The starting design is an 88-residue minibinder that rests its first and fourth helices against a mostly helical patch of an acyl carrier protein from Corynebacterium.

Target sequence: MASLQDQLLKLQSDQPSSNSQEEATAFSRVCAVLKRVGLDPEEITPDTVLEDAGVDSLDRIEITVRLEQESGIELHDADVFPARTVHDLMQLIDQ

Starting design: SRRLVERLKRVYVDFAPVYVNFVDGESLDESIDALKRIVKENNIPVVRIAADKIIKIMREGPNDREKAKKKIRKVLKEFAKTIDELAQ

Predicted structure:
Amino acid sequence: MASLQDQLLKLQSDQPSSNSQEEATAFSRVCAVLKRVGLDPEEITPDTVLEDAGVDSLDRIEITVRLEQESGIELHDADVFPARTVHDLMQLIDQ
Amino acid sequence: SRRLVERLKRVYVDFAPVYVNFVDGESLDESIDALKRIVKENNIPVVRIAADKIIKIMREGPNDREKAKKKIRKVLKEFAKTIDELAQ
Repeated sequence: MASLQDQLLKLQSDQPSSNSQEEATAFSRVCAVLKRVGLDPEEITPDTVLEDAGVDSLDRIEITVRLEQESGIELHDADVFPARTVHDLMQLIDQ
Repeated sequence: SRRLVERLKRVYVDFAPVYVNFVDGESLDESIDALKRIVKENNIPVVRIAADKIIKIMREGPNDREKAKKKIRKVLKEFAKTIDELAQ
């Protein structure tokens, strides 16, 4: 696999490459925040169910604060409390 | 009193940036001032009690902020329980 060629393809303005980088950035930011509330980032995937991973309501408030700090996007508890999966959290800061 | 419950829920959320910033290294004086501002703006006994407990924790262990976070979380859980009881 030509890694330099693959990087150029991912950096081009084609929609899959740009969206994939934004999703990877959002995932990385969410993982960093989840690490602060005690989750192991190496065990997290976008499909990880927050409740099954031990995320409680106070954790969700901390997640709200930290995601807002990381993304610059104004978030409220009403946005985060319905989130079921890591992917749901990614969607909050991708918008 | 639904307005009281909604106000207390907002205070609960407002406490979170203070303890997050404290854990991340914000000065003790700035953290205490932030808590005192929340108390002043929401002059309610249960808010004052929670803030005083958090201030005491911050003063006892400024050099082990992760341990202080665990104690502060316990205070906030008790505050949330009070909100739930008032919402009944």

On binder helix 1, Y12, A16, P17, Y19 and V20 lie along a surface formed by target L58, I61, E62, V65 and R66. Binder V13 touches target D77, binder N21 hydrogen bonds to target Q69, and binder D24 pairs with target R36 and R66. On binder helix 4, R73, L76 and K77 gather around target L58, near the acidic D56 and D59, while binder K69 reaches the backbone of target R36.

Every structure and binding outcome here is computed, not measured. Each round makes one replacement in the incumbent, the best binder so far, and compares the result with it.

Problem: Y12, on binder helix 1, lies against target L58 and I61. Is the Y12L variant predicted to outperform the starting design at binding?

Solution: Yes, it outperforms in the prediction and becomes the incumbent. The leucine rests on target I61 and, in this model, no longer on L58. A smaller aliphatic side chain may fit this hydrophobic patch more easily than a bulky ring.

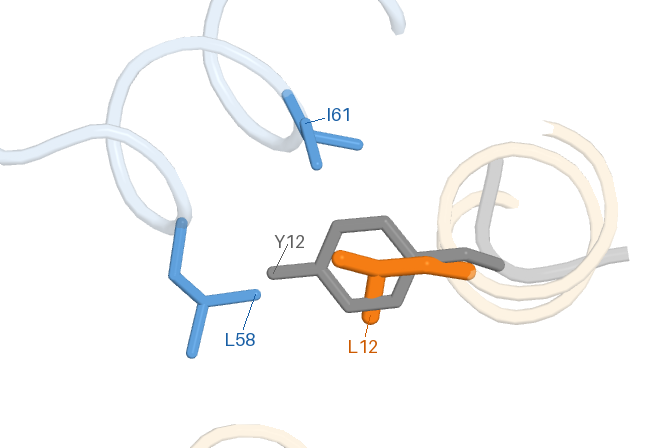
Y12L is shown beside target L58 and I61, with the old side chain in gray, the new one in orange and the target's residues in blue. The close-ups each come from a single predicted structure, whose polar contacts are dashed; the discussion ignores those that don't recur across predictions.

Problem: A16, on binder helix 1, only grazes target I61 and V65. We are deciding which designs to keep, so should we expect the A16V variant to bind worse than the incumbent?

Solution: No, it is expected to bind better, and A16V is carried forward. The valine sits against target I61 and E62, probably filling space that alanine leaves open.

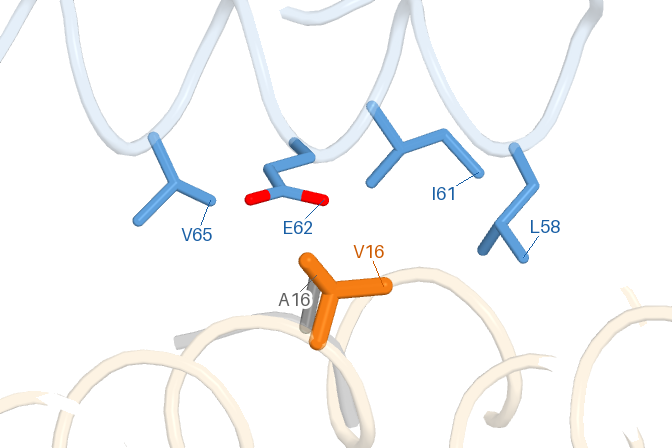
A16V is shown with target L58, I61, E62 and V65.

Problem: K77, on binder helix 4, forms a salt bridge with D56 in a target loop and leans on target L58. In the computational model, does K77L tighten or loosen the complex?

Solution: Neither; the modelled complex is about as tight, and the incumbent stays. Leucine keeps the contact with target L58 but gives up the salt bridge, and binder R73 loses its pairing with target E62. These charge pairs may add little overall.

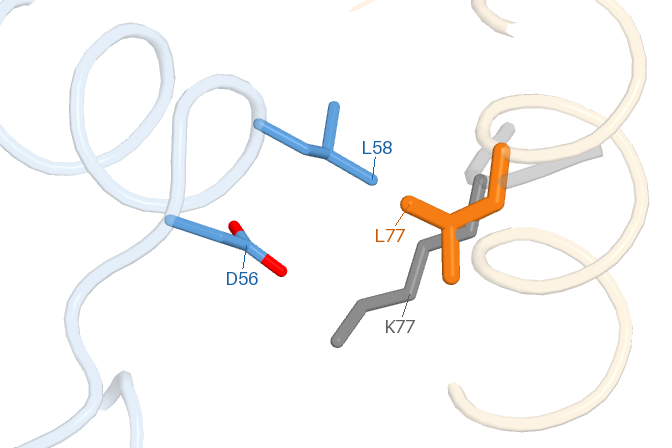
K77L is shown with target D56 and L58.

Problem: D24, on binder helix 1, forms salt bridges with target R36 and R66. I only have budget for variants predicted to improve binding. Does D24L qualify?

Solution: It doesn't; predicted binding falls sharply, and D24 stays. The variant cannot be placed on the target with confidence, so its contacts are unknown. A plausible cause is that a greasy side chain now faces arginines deprived of their negative partner.

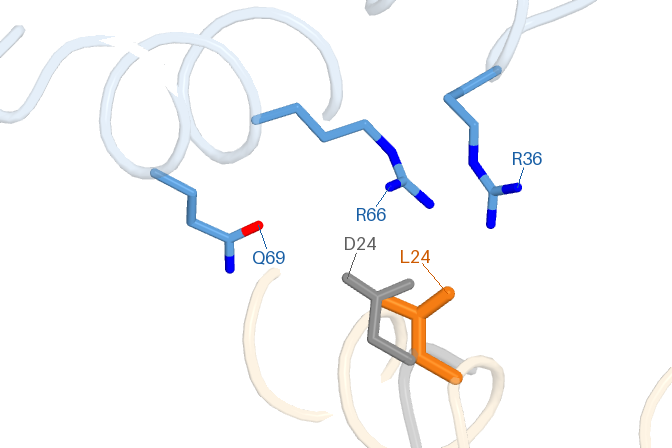
D24L is shown with target R36, R66 and Q69.

Problem: V20, on binder helix 1, nestles among target E62, V65 and R66. If I introduce V20M, does predicted binding go down?

Solution: Yes, it drops steeply in the model, and the replacement is set aside. Methionine touches the same residues, but binder K69 loses its hydrogen bond to the backbone of target R36 and its salt bridge with target E62. The longer side chain may nudge the partners out of alignment.

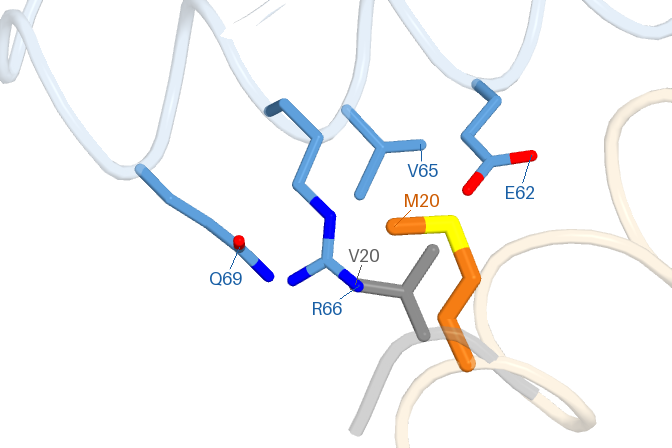
V20M is shown with target E62, V65, R66 and Q69.

Problem: A80, on binder helix 4, has no consistent contact with the target. Does the A80E variant outperform the incumbent in predicted binding?

Solution: Yes, it is predicted to outperform, and A80E joins the incumbent. The glutamate hydrogen bonds to target S57. Its length and its carboxylate, a good acceptor, likely let it engage a polar group that alanine cannot.

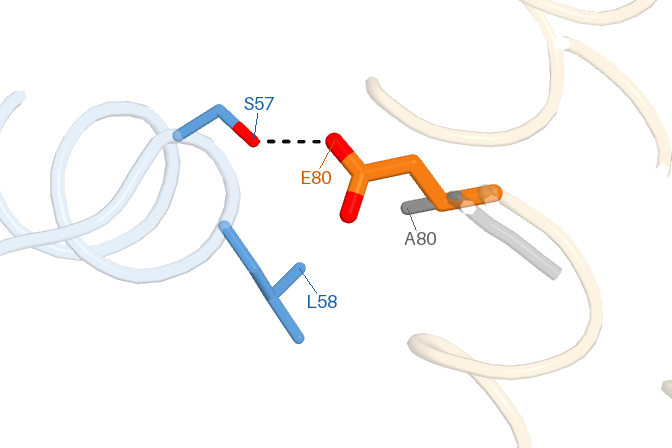
A80E is shown with target S57 and L58.

Problem: Binder D24 pairs its negative charge with target R36 and R66. In choosing what to keep, should we expect the D24N variant to bind worse than the incumbent?

Solution: Yes, it is expected to bind worse, so it is not kept. Asparagine merely brushes target R36, R66 and Q69. Since it has nearly the shape of aspartate, the missing charge is the likely cause.

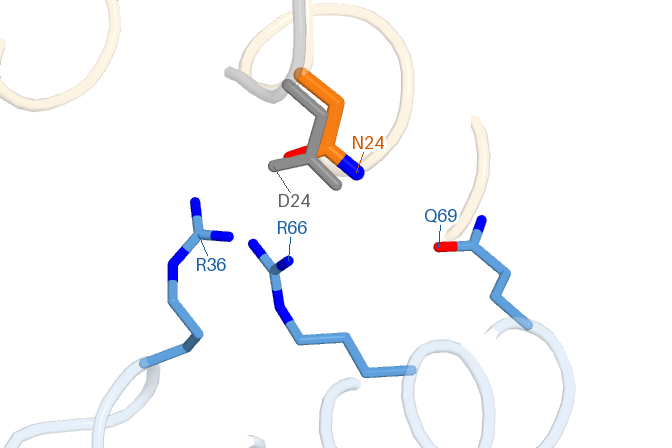
D24N is shown with target R36, R66 and Q69.

Problem: Binder V20 sits against target E62, V65 and R66. In the model, does V20D tighten or loosen the complex?

Solution: It loosens the modelled complex greatly, and V20 stays. The aspartate gains salt bridges with target R36 and R66 but presses against the similarly charged target E62. Binder L12 picks up target L58, while binder K69 loses its bond to the backbone of target R36. Repulsion and the cost of drawing a charge out of water probably outweigh the new contacts.

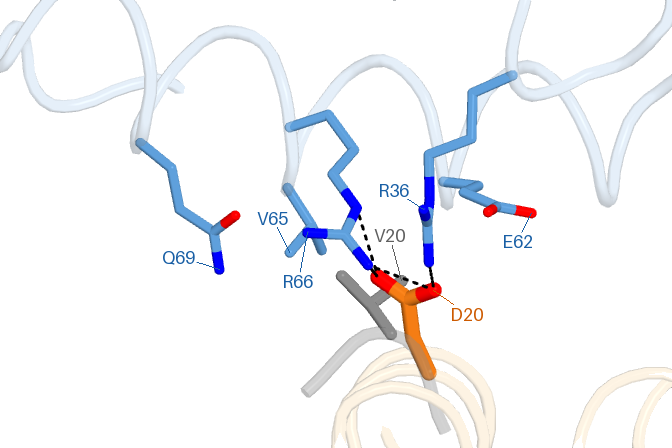
V20D is shown with target R36, E62, V65, R66 and Q69.

Problem: Y19, on binder helix 1, hydrogen bonds to target E62 in the incumbent. My budget covers only variants that improve predicted binding. Does Y19M qualify?

Solution: It qualifies; predicted binding goes up, and Y19M is carried forward. The hydrogen bond is gone and methionine only skims target E62, so the contacts do not explain the gain.

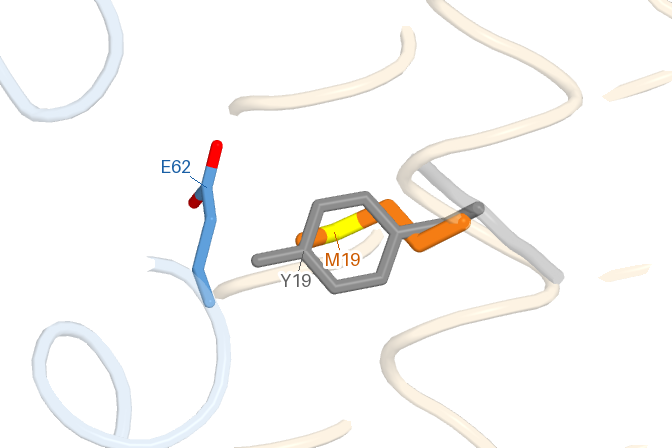
Y19M is shown with target E62.

Problem: Binder V20 offers a nonpolar side chain to target E62, V65 and R66. So if I introduce V20N, does computed binding go down?

Solution: Yes, computed binding drops a long way, and the incumbent stands. Asparagine still meets target E62 and R66 but leaves V65, and binder E66 loses a salt bridge with target R36. A polar amide seems a poor substitute for valine's methyl groups, despite its similar size.

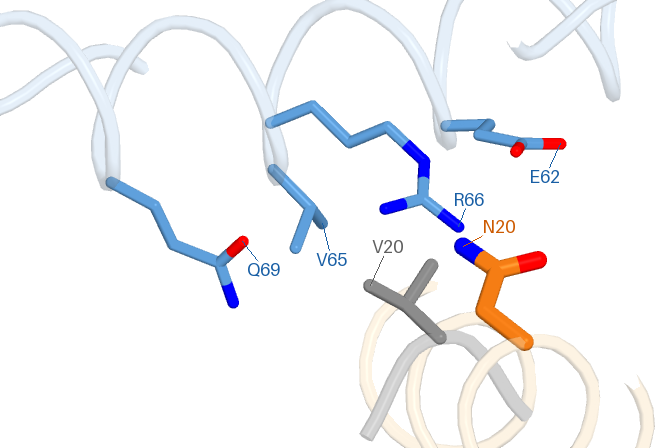
V20N is shown with target E62, V65, R66 and Q69.

Problem: V20I adds one carbon to the binder side chain that touches target E62, V65 and R66. Is this variant predicted to outperform the incumbent at binding?

Solution: No, it underperforms in the prediction and is dropped. Isoleucine touches the same target residues, so the contacts alone give no reason. The space may simply be too snug for the extra carbon.

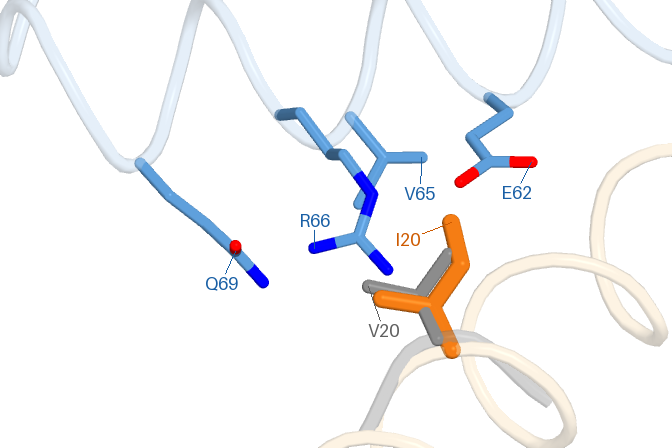
V20I is shown with target E62, V65, R66 and Q69.

Problem: R73, on binder helix 4, forms salt bridges with target D56 and D59 and lies across target L58. As we sort the designs, should we expect R73L to bind worse than the incumbent?

Solution: No, it is expected to bind about the same, and R73 stays. Leucine retains only the contact with target L58, while binder N21 gains a hydrogen bond to target Q69. The salt bridges may be worth little, or the hydrophobic contact and new bond may make up for them.

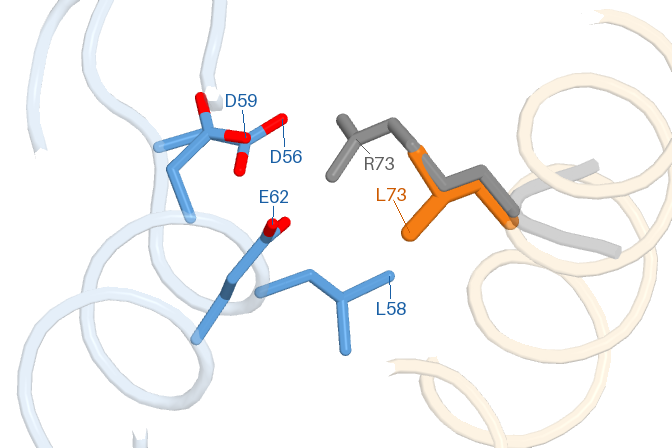
R73L is shown with target D56, L58, D59 and E62.

Problem: Binder V20 is tucked against target E62, V65 and R66. Does V20H tighten or loosen the computed complex?

Solution: It loosens the computed complex severely and is not adopted. Histidine holds on to target E62 alone, and target R36 loses both its salt bridge with binder E66 and its backbone hydrogen bond with binder K69. The ring is probably too large and too polar to sit where valine does.

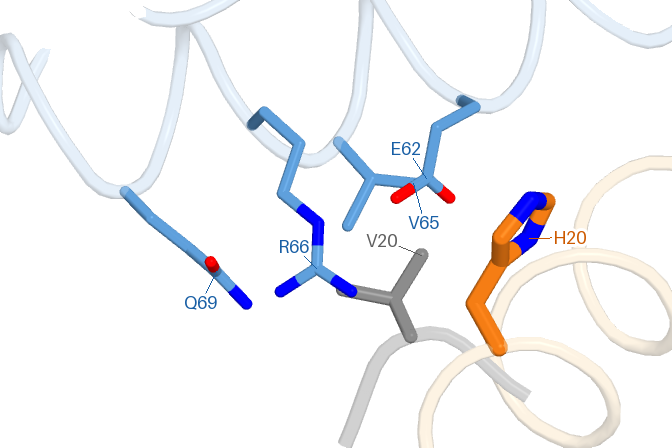
V20H is shown with target E62, V65, R66 and Q69.

Problem: Binder K77 pairs with target D56 and touches target L58. I can only pay for variants with better predicted binding. Does K77Q qualify?

Solution: It doesn't; predicted binding is flat, and K77 remains. Glutamine stays against target L58 without the salt bridge. Together with K77L, this suggests that the positive charge here is dispensable.

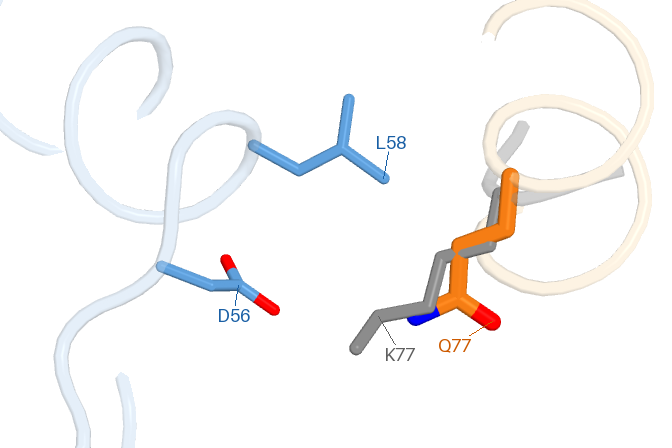
K77Q is shown with target D56 and L58.

Problem: P17, on binder helix 1, rests on target V65. If I introduce P17V, does modelled binding go down?

Solution: No, it holds steady in the model, and the incumbent is unchanged. Valine also rests on target V65, and binder N21 gains a hydrogen bond to target Q69. Either small nonpolar residue appears able to cover this spot.

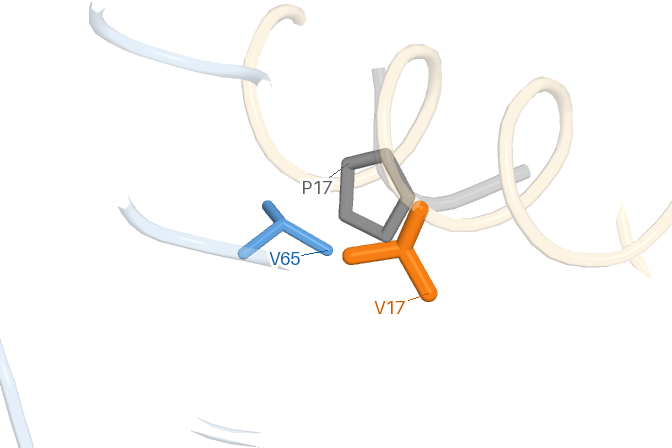
P17V is shown with target V65.

Problem: Binder D24 reaches target R36 and R66 through salt bridges. Is the D24G variant predicted to outperform the incumbent at binding?

Solution: No, it is predicted to underperform, and D24 is retained. Glycine makes no lasting contact with the target, although binder N21 gains a hydrogen bond to target Q69. As with leucine and asparagine here, the lost negative charge is the likely cost.

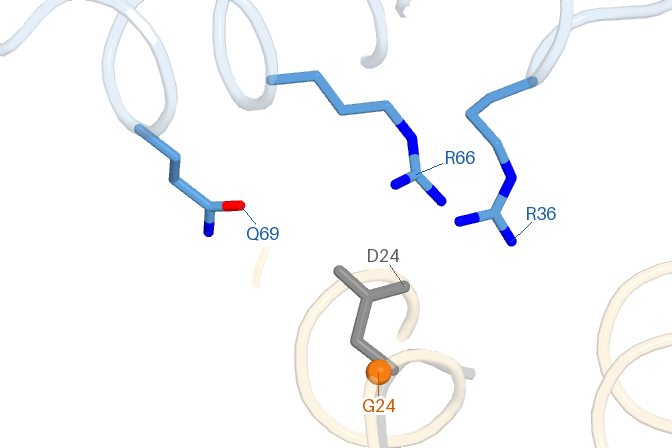
D24G is shown with target R36, R66 and Q69.

Problem: Binder R73 pairs with target D56 and D59 and leans on target L58. Before we decide whether to keep it, should we expect the R73D variant to bind worse than the incumbent?

Solution: Yes, it is expected to bind worse, and it is set aside. Aspartate loses the arginine's contacts and sits near the negative target E62. Binder K69 loses its bond to the backbone of target R36, though it also escapes the like charge of target R66, and binder N21 bonds to target Q69. Since leucine is tolerated here, repulsion or the lost contact with target L58 is a likelier cause than the missing salt bridges.

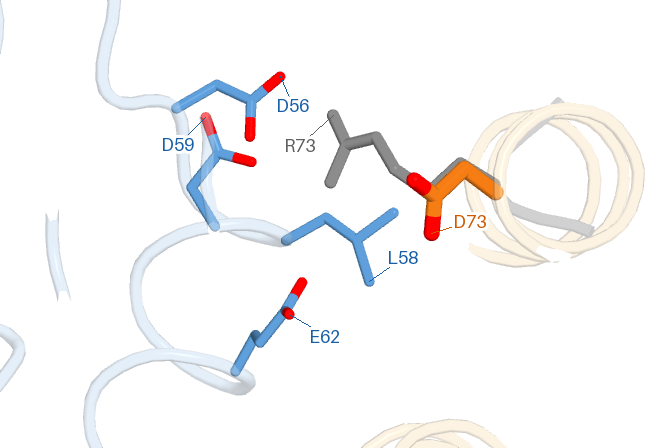
R73D is shown with target D56, L58, D59 and E62.

The best design of the series carries Y12L, A16V, Y19M and A80E. It is predicted to bind far better than the start, and its interface is modelled with confidence.

Final design: SRRLVERLKRVLVDFVPVMVNFVDGESLDESIDALKRIVKENNIPVVRIAADKIIKIMREGPNDREKAKKKIRKVLKEFEKTIDELAQ

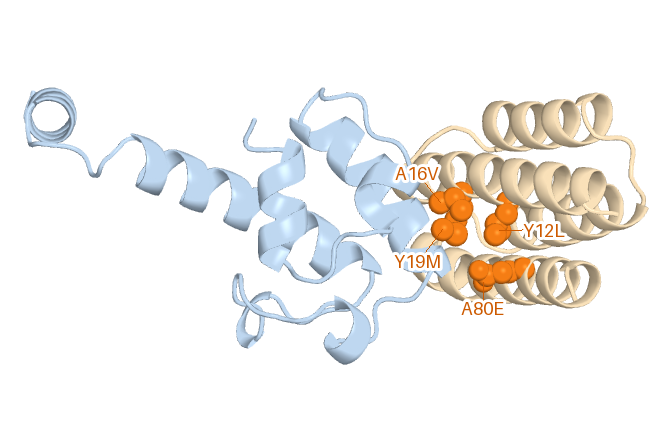
The whole final complex is shown with the target in pale blue, the binder in pale orange and the side chains that differ from the start as orange spheres.

On binder helix 1, the predictions favor closely fitted aliphatic side chains: leucine at 12 against target L58 and I61, valine at 16 against target I61 and E62, and valine at 20 among target E62, V65 and R66. Position 20 is especially strict, with even isoleucine faring worse and methionine, histidine, asparagine and aspartate far worse. Position 24 calls for a negative charge facing target R36 and R66, and leucine is the most harmful substitute tried there. Methionine is preferred to tyrosine at 19 for reasons that remain unclear, while 17 accepts proline or valine.

On binder helix 4, the predictions favor glutamate at 80 to reach target S57, along with side chains that cover target L58, as those at 73, 76 and 77 do. The positive charge at either 73 or 77 can be given up with little predicted change. What to avoid is extra bulk or polarity at binder position 20, an uncharged residue at 24, and an acidic side chain at 20 or 73, where it lands close to target E62.